Designing a Nanobody Against the TubC N-Terminal Docking Domain

The target is the TubC N-terminal docking domain-containing protein from Phycisphaerae, and the binder is a nanobody; residues are numbered sequentially along each chain shown.

Target sequence: MNAVTPDTVEGLLAELDALCIQLHADGDRLCFRPHEAVTADLAARLKTHKAKLLVEVAKRAALDRRMAEQLAQLVPYLTPDGRTVWIHPGHRGWLERHGLL

Starting nanobody sequence: QVQLQESGGGLVQAGGSLRLSCAASGRTFSINIMGWFRQAPGKEREFVAAVLTSDDSIYNADSVKGRFTISRDNAKNTVSLQMNSLKPEDTAVYYCAAIGSSWSSPVRELYWGQGTQVTVSS

Backbone model:
């Protein structure tokens, strides 16, 4: 049973995940790849929310840059289900509180 | 899910060069950072070099700066490490690493390859 995706930023992000679509900013332009995965309807909806999506893309790029700058500080953490993940020690408490480890 | 496969390791004399490669497969659309770590016997895994996929910004550990060059292939999801002026202390297992996330989740996932041995003899 397929549910209709809401026309919200949250719903659009979930749709992009399901379709394996990358977003990035080129200046003030919102770019997506692969182009062929984006229907005219999806493109129009992305355009409607362009300003909010550009903010979200910029926030993620800043987080990725911060992560890259801190790579030397990553430590291994063994999750209760037996996975070994590499985390920044300053993020451990937050990740645990939100059930992400 | 992302799988990483390294290649290019081996035995080389001090002062020599090697080029490591790493190919990513699976949900590669979500990869934001690719790079290399290494682990020598009896030591903790340590950062070597990384590149952001968004703008190709490069980050290097001080111990390898000027000697190692990380690059990303235009075919994307492939990263290489050119290692020059190798020293015995560079002997380690080298691991390809990738960091990614989905648009609907705040979690950054760190993926590892199986590792490739680099041995530098005098």
């Amino acid at each position: 049973m397929n549910a209709v995706t809401p026309d919200t930023v949250e719903g659009l992000l979930a749709e992009l995940d399901a379709l394996c679509i990358q977003l990035h900013a080129d200046g003030d332009r919102l770019c997506f790849r692969p182009h062929e995965a984006v229907t005219a309807d999806l493109a129009a909806r992305l355009k409607t929310h362009k300003a909010k999506l550009l903010v979200e893309v910029a926030k993620r790029a800043a987080l990725d840059r911060r992560m890259a700058e801190q790579l030397a500080q990553l430590v291994p953490y063994l999750t209760p289900d037996g996975r070994t993940v590499w985390i920044h020690p300053g993020h451990r408490g937050w990740l645990e509180r939100h059930g992400l480890l | 899910q992302v799988q990483l496969q390294e290649s290019g390791g081996g035995l080389v004399q001090a002062g020599g060069s090697l080029r490591l490669s790493c190919a990513a497969s699976g949900r590669t659309f979500s990869i934001n950072i690719m790079g290399w770590f290494r682990q020598a016997p009896g030591k903790e895994r340590e950062f070597v070099a990384a590149v952001l996929t968004s703008d190709d910004s490069i980050y290097n550990a001080d111990s390898v700066k000027g000697r190692f060059t990380i690059s990303r292939d235009n075919a994307k999801n492939t990263v290489s490490l050119q290692m020059n002026s190798l020293k015995p202390e560079d002997t380690a297992v080298y691991y390809c690493a990738a960091i990614g996330s989905s648009w609907s989740s705040p979690v950054r996932e760190l993926y590892w390859g199986q590792g490739t041995q680099v041995t530098v003899s005098s």

Every structure and every effect on binding described here was computed from models, not measured, and should be read as a prediction.

The first variant carried S57N in CDR2 and R108F in CDR3. Together they were predicted to make no real difference to binding, so the starting design remained the current lead. In that lead, Arg108 formed a salt bridge with the target's Asp64 and lay against Met67. Phe108 gave up the charge pairing but spread over Met67, Gln70, Leu71 and Leu74, while residue 57 stayed at the margin near Arg65. The modelled pose also shifted. A plausible reading is that the added hydrophobic contact offset the lost salt bridge.

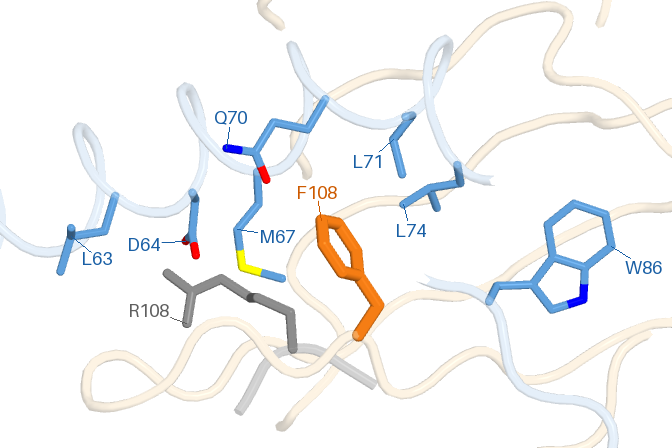
Close-up of R108F, with the old side chain in gray, the new one in orange, and the target's Asp64, Met67, Gln70, Leu71 and Leu74 among the residues in blue. Only one of the repeated predictions is pictured each time, with dashes for its possible hydrogen bonds; only those that persist from model to model count as bonds in the text.

The next variant combined I99R and P106T, both in CDR3. Relative to the current lead, the pair was predicted to make the interaction with the target weaker, and neither was kept. Arg99 still touched the target's Met67, as Ile99 had, and residue 106 exchanged a contact with Trp94 for one with Leu100. Elsewhere, Tyr59 lost its hydrogen bond to Arg65, and Trp103 lost one to the backbone of Ile21. Placing a charged side chain against nonpolar Met67 may have contributed, but the two substitutions were not separated.

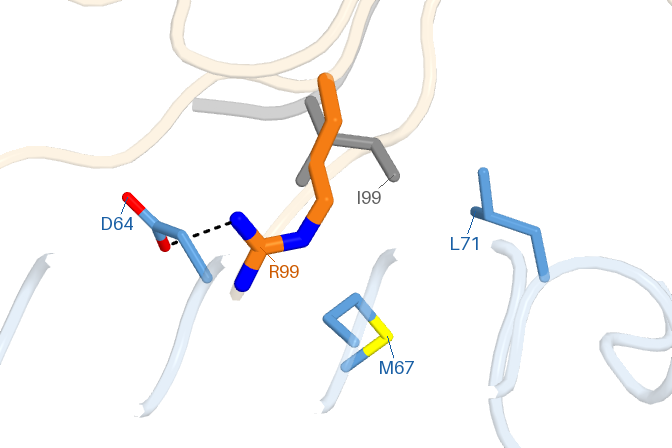
Close-up of I99R, with the target's Asp64, Met67 and Leu71.

L52Y, D55N and S57D changed three CDR2 positions at once. Against the target, this variant was predicted to perform far worse than the current lead, and it was dropped. In the lead, Leu52 rested on the target's Asp64, Arg65 and Ala68, Asp55 formed a salt bridge with Arg65, and Ser57 sat nearby. The model gave no reliable placement for the variant, so no new contacts can be described. D55N did remove the negative charge that had faced Arg65, a likely cost, but the fall cannot be assigned to any one of the three.

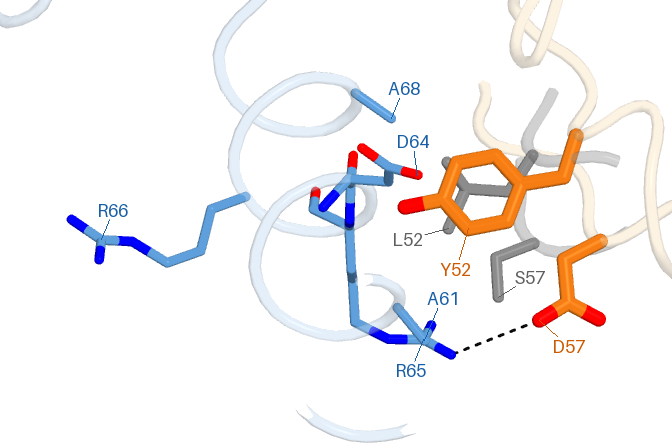
Close-up of L52Y and S57D, with the target's Asp64, Arg65 and Ala68 among the residues drawn.

The following variant paired N32S in CDR1 with R108Y in CDR3. The combination was predicted to improve binding, and both substitutions were carried forward in a new current lead. Asn32 had only lain against the target's Asp64, whereas Ser32 also hydrogen-bonded to it. Tyr108 replaced the salt bridge of Arg108 with hydrogen bonds to the Asp64 side chain and to the backbone of Leu63 and Asp64, and it kept its contact with Met67. Tyrosine probably suited this spot because it offers both a polar group and an aromatic face. Tyr59 lost its hydrogen bond to Arg65, so the gain was not uniform.

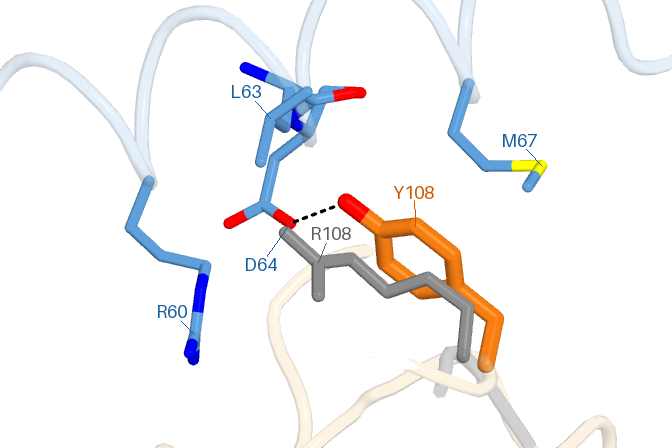
Close-up of R108Y, with the target's Arg60, Leu63, Asp64 and Met67.

W103K and Y108K then put two lysines into CDR3. Relative to the current lead, they were predicted to make the interaction with the target far weaker, and the lead stood. Trp103 had been a broad anchor, covering the target's Leu13, Asp17, Glu56, Val57 and Arg60, with its backbone hydrogen-bonded to Asp17. Tyr108 had held Asp64 and Met67. No dependable pose emerged with the lysines in place. Lysine can pair with acidic residues, but it lacks the aromatic surface that both positions had supplied, which may be why the loss was so large.

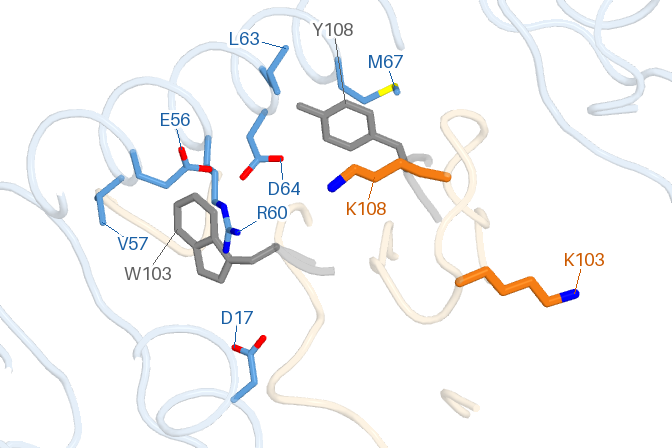
Close-up of W103K and Y108K, with the target's Asp17, Glu56, Val57, Arg60, Asp64 and Met67 among the residues drawn.

T53R and Y59T in CDR2 were tested together with S102D in CDR3. Against the target, the variant was predicted to perform worse than the current lead, and it was not adopted. Arg53 stayed as peripheral as Thr53 had been, near the target's Gln22. Tyr59 had covered Ala68 and Glu69, while the smaller Thr59 only grazed Ala68. Residue 102 lost its backbone hydrogen bond to Arg60, and Trp103 lost contacts with Glu56 and Val57 as well as its backbone hydrogen bond to Asp17. The shrunken surface at position 59 is one likely factor among the three changes.

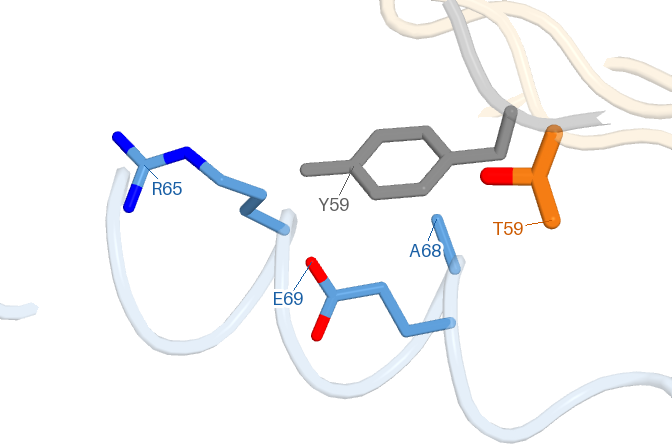
Close-up of Y59T, with the target's Arg65, Ala68 and Glu69.

F29L in CDR1 came with Y59H in CDR2. The pair was predicted to impair binding, and the lead was unchanged. Phe29 had lain against the target's Asp17 and Cys20. Leu29 moved to Pro34, though its backbone hydrogen-bonded to Gln22. His59 kept the contacts with Ala68 and Glu69 that Tyr59 had made. The clearer change was therefore at position 29, where the loss of an aromatic ring may have mattered, although Y59H was not ruled out as a cause.

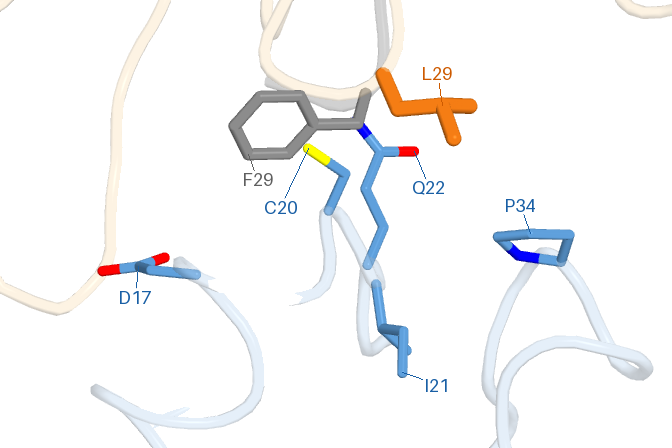
Close-up of F29L, with the target's Asp17, Cys20, Gln22 and Pro34 among the residues drawn.

I33L in CDR1 and T53A in CDR2 were both conservative in size. Relative to the current lead, they were nonetheless predicted to make the interaction with the target weaker, and neither was retained. Leu33 kept the contacts of Ile33 with the target's Met67 and Ala68 and added Leu71. Ala53 lost the slight touch that Thr53 had made on Gln22, and Ile99 gained a contact with Met67. These contacts do not explain the decline.

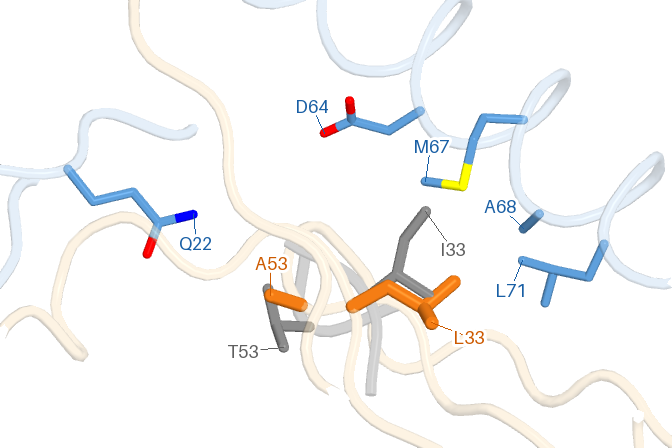
Close-up of I33L and T53A, with the target's Gln22, Met67, Ala68 and Leu71 among the residues drawn.

F29M in CDR1 and L52Q in CDR2 came next. Against the target, this variant was predicted to perform worse than the current lead, which therefore stood. Met29 touched the target's Cys20, Ile21 and Gln22 but no longer Asp17. Gln52 held on to Arg65 and lost the contact that Leu52 had made with Asp64. Replacing a nonpolar side chain with a polar one at position 52 may have weakened the packing, but the effect of each substitution remains unresolved.

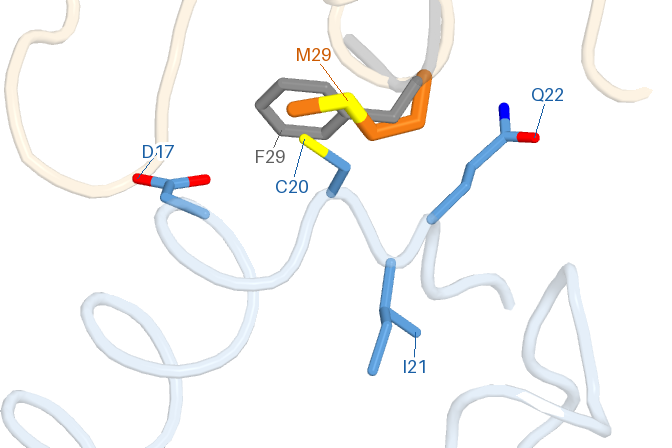
Close-up of F29M, with the target's Asp17, Cys20, Ile21 and Gln22.

F29Y in CDR1 was joined by S101W in CDR3. Together they were predicted to improve binding, and both passed into a new current lead. Tyr29 kept the contacts of Phe29 with the target's Asp17 and Cys20. The larger change was at position 101: Ser101 had merely brushed Arg60, whereas Trp101 lay against it, hydrogen-bonded to Asp64 through its side chain, and hydrogen-bonded to Arg60 through its backbone. Ser30 and Ser32 also gained hydrogen bonds to Arg60. The greater surface of tryptophan probably helped, though F29Y may have contributed.

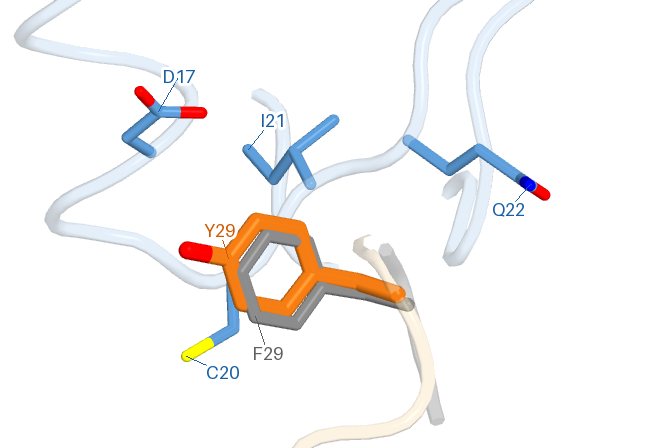
Close-up of F29Y, with the target's Asp17, Cys20, Ile21 and Gln22.

L52V in CDR2 and S102L in CDR3 followed. Relative to the current lead, they were predicted to make the interaction with the target neither stronger nor weaker, and they were not adopted at this point. Val52 kept the target's Asp64 and Arg65 but gave up Ala68, as might be expected of a shorter side chain. Leu102 settled on Asp17, where Ser102 had made only marginal contact. The modest loss and gain may have balanced.

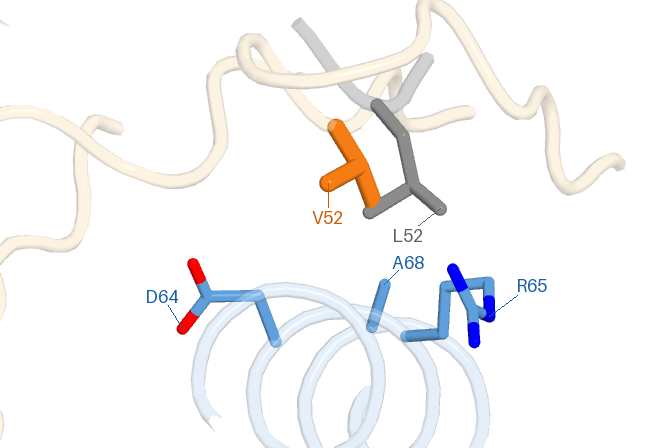
Close-up of L52V, with the target's Asp64, Arg65 and Ala68.

S104Q and L110Q introduced two glutamines into CDR3. Against the target, the variant was predicted to perform on par with the current lead, which stayed in place. Gln104 kept its backbone hydrogen bond to the target's Asp17 and touched Ala14, but lost the side-chain hydrogen bond that Ser104 had made to Asp17. Gln110 still lay against Trp86 and gained a hydrogen bond to its backbone. Ser30 and Ser32 lost their hydrogen bonds to Arg60. Gains and losses were mixed, in keeping with the neutral result.

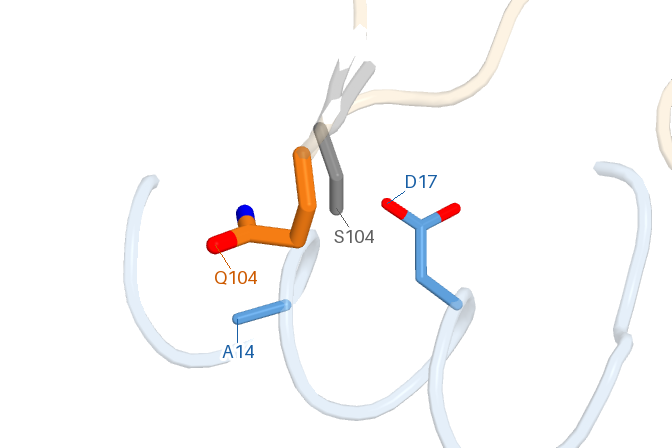
Close-up of S104Q, with the target's Ala14 and Asp17.

L52V and S102L then returned with S30G in CDR1. The three together were predicted to improve binding, and all were carried forward in a new current lead. Since L52V and S102L had been neutral in the same background, S30G made the difference in this setting. Gly30 kept the backbone hydrogen bond to the target's Arg60, so nothing was lost there with the serine side chain. Neighboring Tyr29 gained hydrogen bonds to Asp17 and to the backbone of Ile21. Glycine's small size and flexibility may have let the loop settle more favorably.

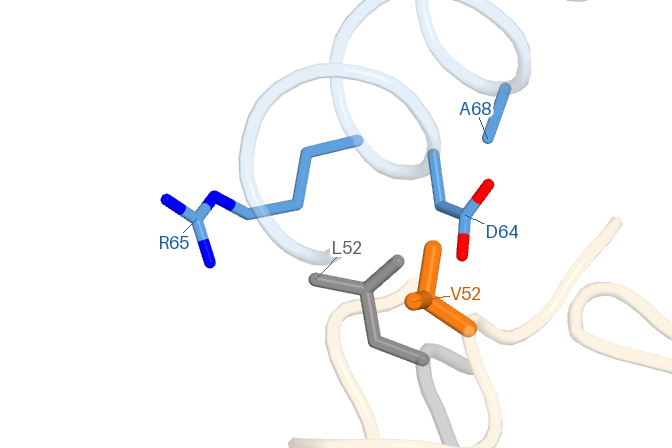
Close-up of L52V, with the target's Asp64, Arg65 and Ala68.

Y29D in CDR1 and Y108V in CDR3 each removed a tyrosine. Relative to the current lead, they were predicted to make the interaction with the target weaker, and the lead was kept. Asp29 lost the hydrogen bonds of Tyr29 and sat close to the target's Asp17, which carries the same charge. Val108 still touched Met67 but lost every hydrogen bond to Leu63 and Asp64. New contacts from Arg27 to Asp17 and Cys20 did not make up the difference. Charge repulsion at position 29 and lost polar contacts at 108 are both likely contributors.

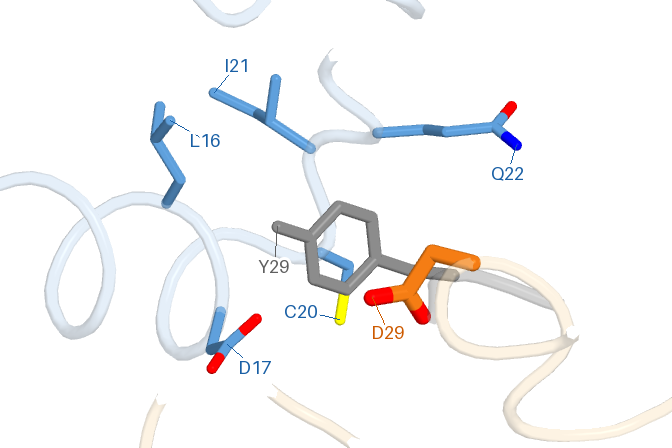
Close-up of Y29D, with the target's Asp17, Cys20, Ile21 and Gln22 among the residues drawn.

Y29G in CDR1 was combined with S104N in CDR3. Against the target, the variant was predicted to perform worse than the current lead, and it was set aside. Gly29 only skimmed the target's Cys20 and Gln22, having no side chain to replace the contacts of Tyr29. Asn104 kept the backbone hydrogen bond to Asp17 but lost the side-chain one, along with the contact on Ala14. The missing ring at position 29 probably accounted for part of the loss.

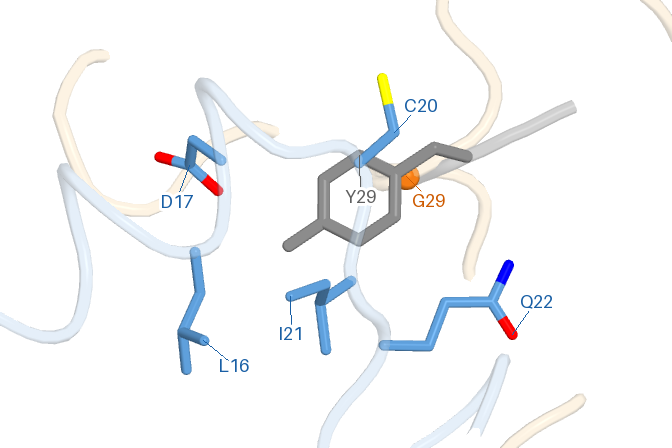
Close-up of Y29G, with the target's Asp17, Cys20, Ile21 and Gln22 among the residues drawn.

I33L in CDR1 was tried again, this time with Y59F in CDR2. The pair was predicted to make no difference to binding, and the lead was left as it was. Leu33 kept the same contacts as Ile33, on the target's Asp64, Met67 and Ala68. Phe59 held Ala68 and Glu69 and added Arg65. Tyr59 had been making no hydrogen bond in the lead, so losing its hydroxyl probably cost little.

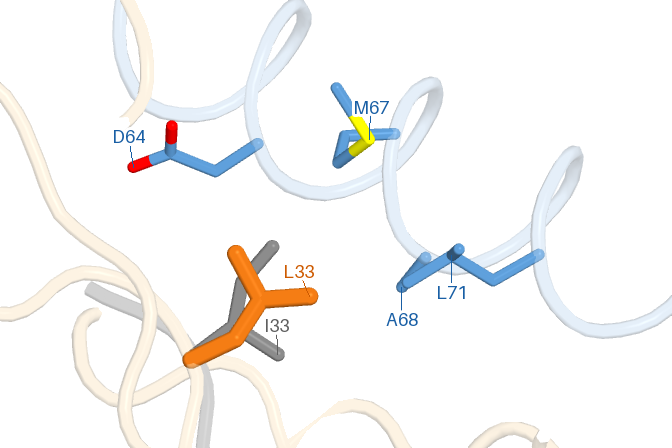
Close-up of I33L, with the target's Asp64, Met67, Ala68 and Leu71.

Y29E and S32K in CDR1 were tested with Y59F in CDR2. Relative to the current lead, they were predicted to make the interaction with the target far weaker, and none was adopted. Glu29 kept the target's Cys20 and Gln22 but lost the contacts with Asp17 and Ile21. Lys32 stayed against Asp64 without the hydrogen bond that Ser32 had made, despite its opposite charge. The backbone hydrogen bonds from Gly30 and Trp101 to Arg60 also disappeared. Y59F had been tolerated beside I33L, so the trouble more likely lay in CDR1, where an acidic side chain had again been placed near Asp17.

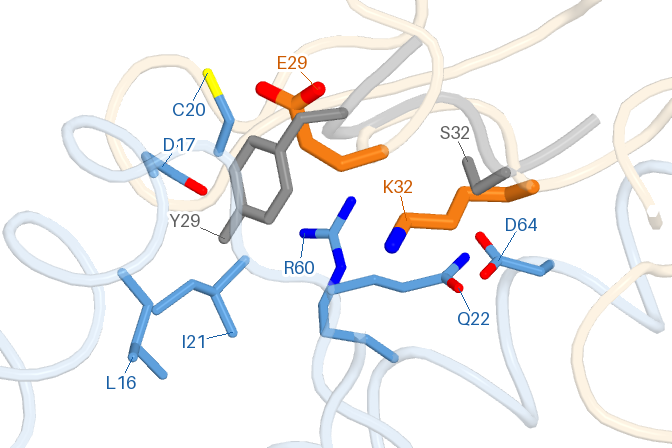
Close-up of Y29E and S32K, with the target's Asp17, Cys20, Ile21, Gln22, Arg60 and Asp64 among the residues drawn.

The best design overall was thus the lead that had gained S30G, L52V and S102L, on top of N32S, R108Y, F29Y and S101W. It was predicted to bind far better than the starting design.

Final nanobody sequence: QVQLQESGGGLVQAGGSLRLSCAASGRTYGISIMGWFRQAPGKEREFVAAVVTSDDSIYNADSVKGRFTISRDNAKNTVSLQMNSLKPEDTAVYYCAAIGWLWSSPVYELYWGQGTQVTVSS

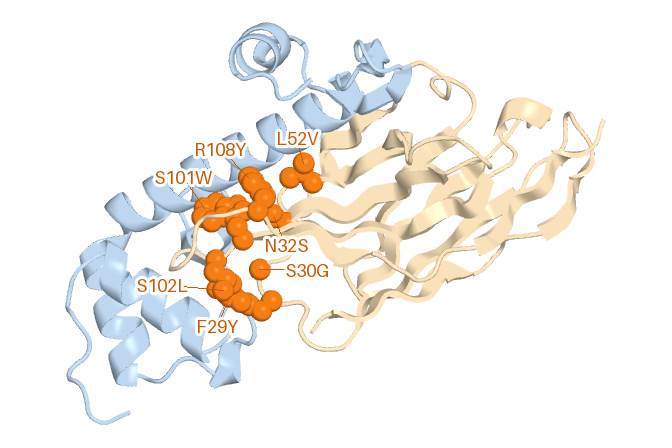
The whole final complex, with the target in pale blue, the nanobody in pale orange, and the side chains that differ from the starting design as orange spheres.

For this target, the predictions favor a nanobody that sets aromatic and small polar side chains against a helical surface rich in charged residues. In CDR3, position 103 appears to need tryptophan's broad surface, and position 108 a tyrosine that can both touch Met67 and hydrogen-bond around Asp64. Tryptophan at 101 fits beside Arg60 and Asp64, though its benefit was never separated from that of F29Y. Serine at 104 can hydrogen-bond to Asp17; glutamine was tolerated there.

In CDR1, tyrosine is the favored choice at 29. Leucine, methionine, glycine and acidic residues all appeared in weaker variants, always with other changes. Glycine at 30 has the clearest support, and serine at 32 suits Asp64. In CDR2, a compact nonpolar residue serves at 52, Asp55 is worth keeping opposite Arg65, and an aromatic ring at 59 covers Ala68 and Glu69. The main things to avoid are acidic side chains near Asp17 and lysine in place of the CDR3 aromatics.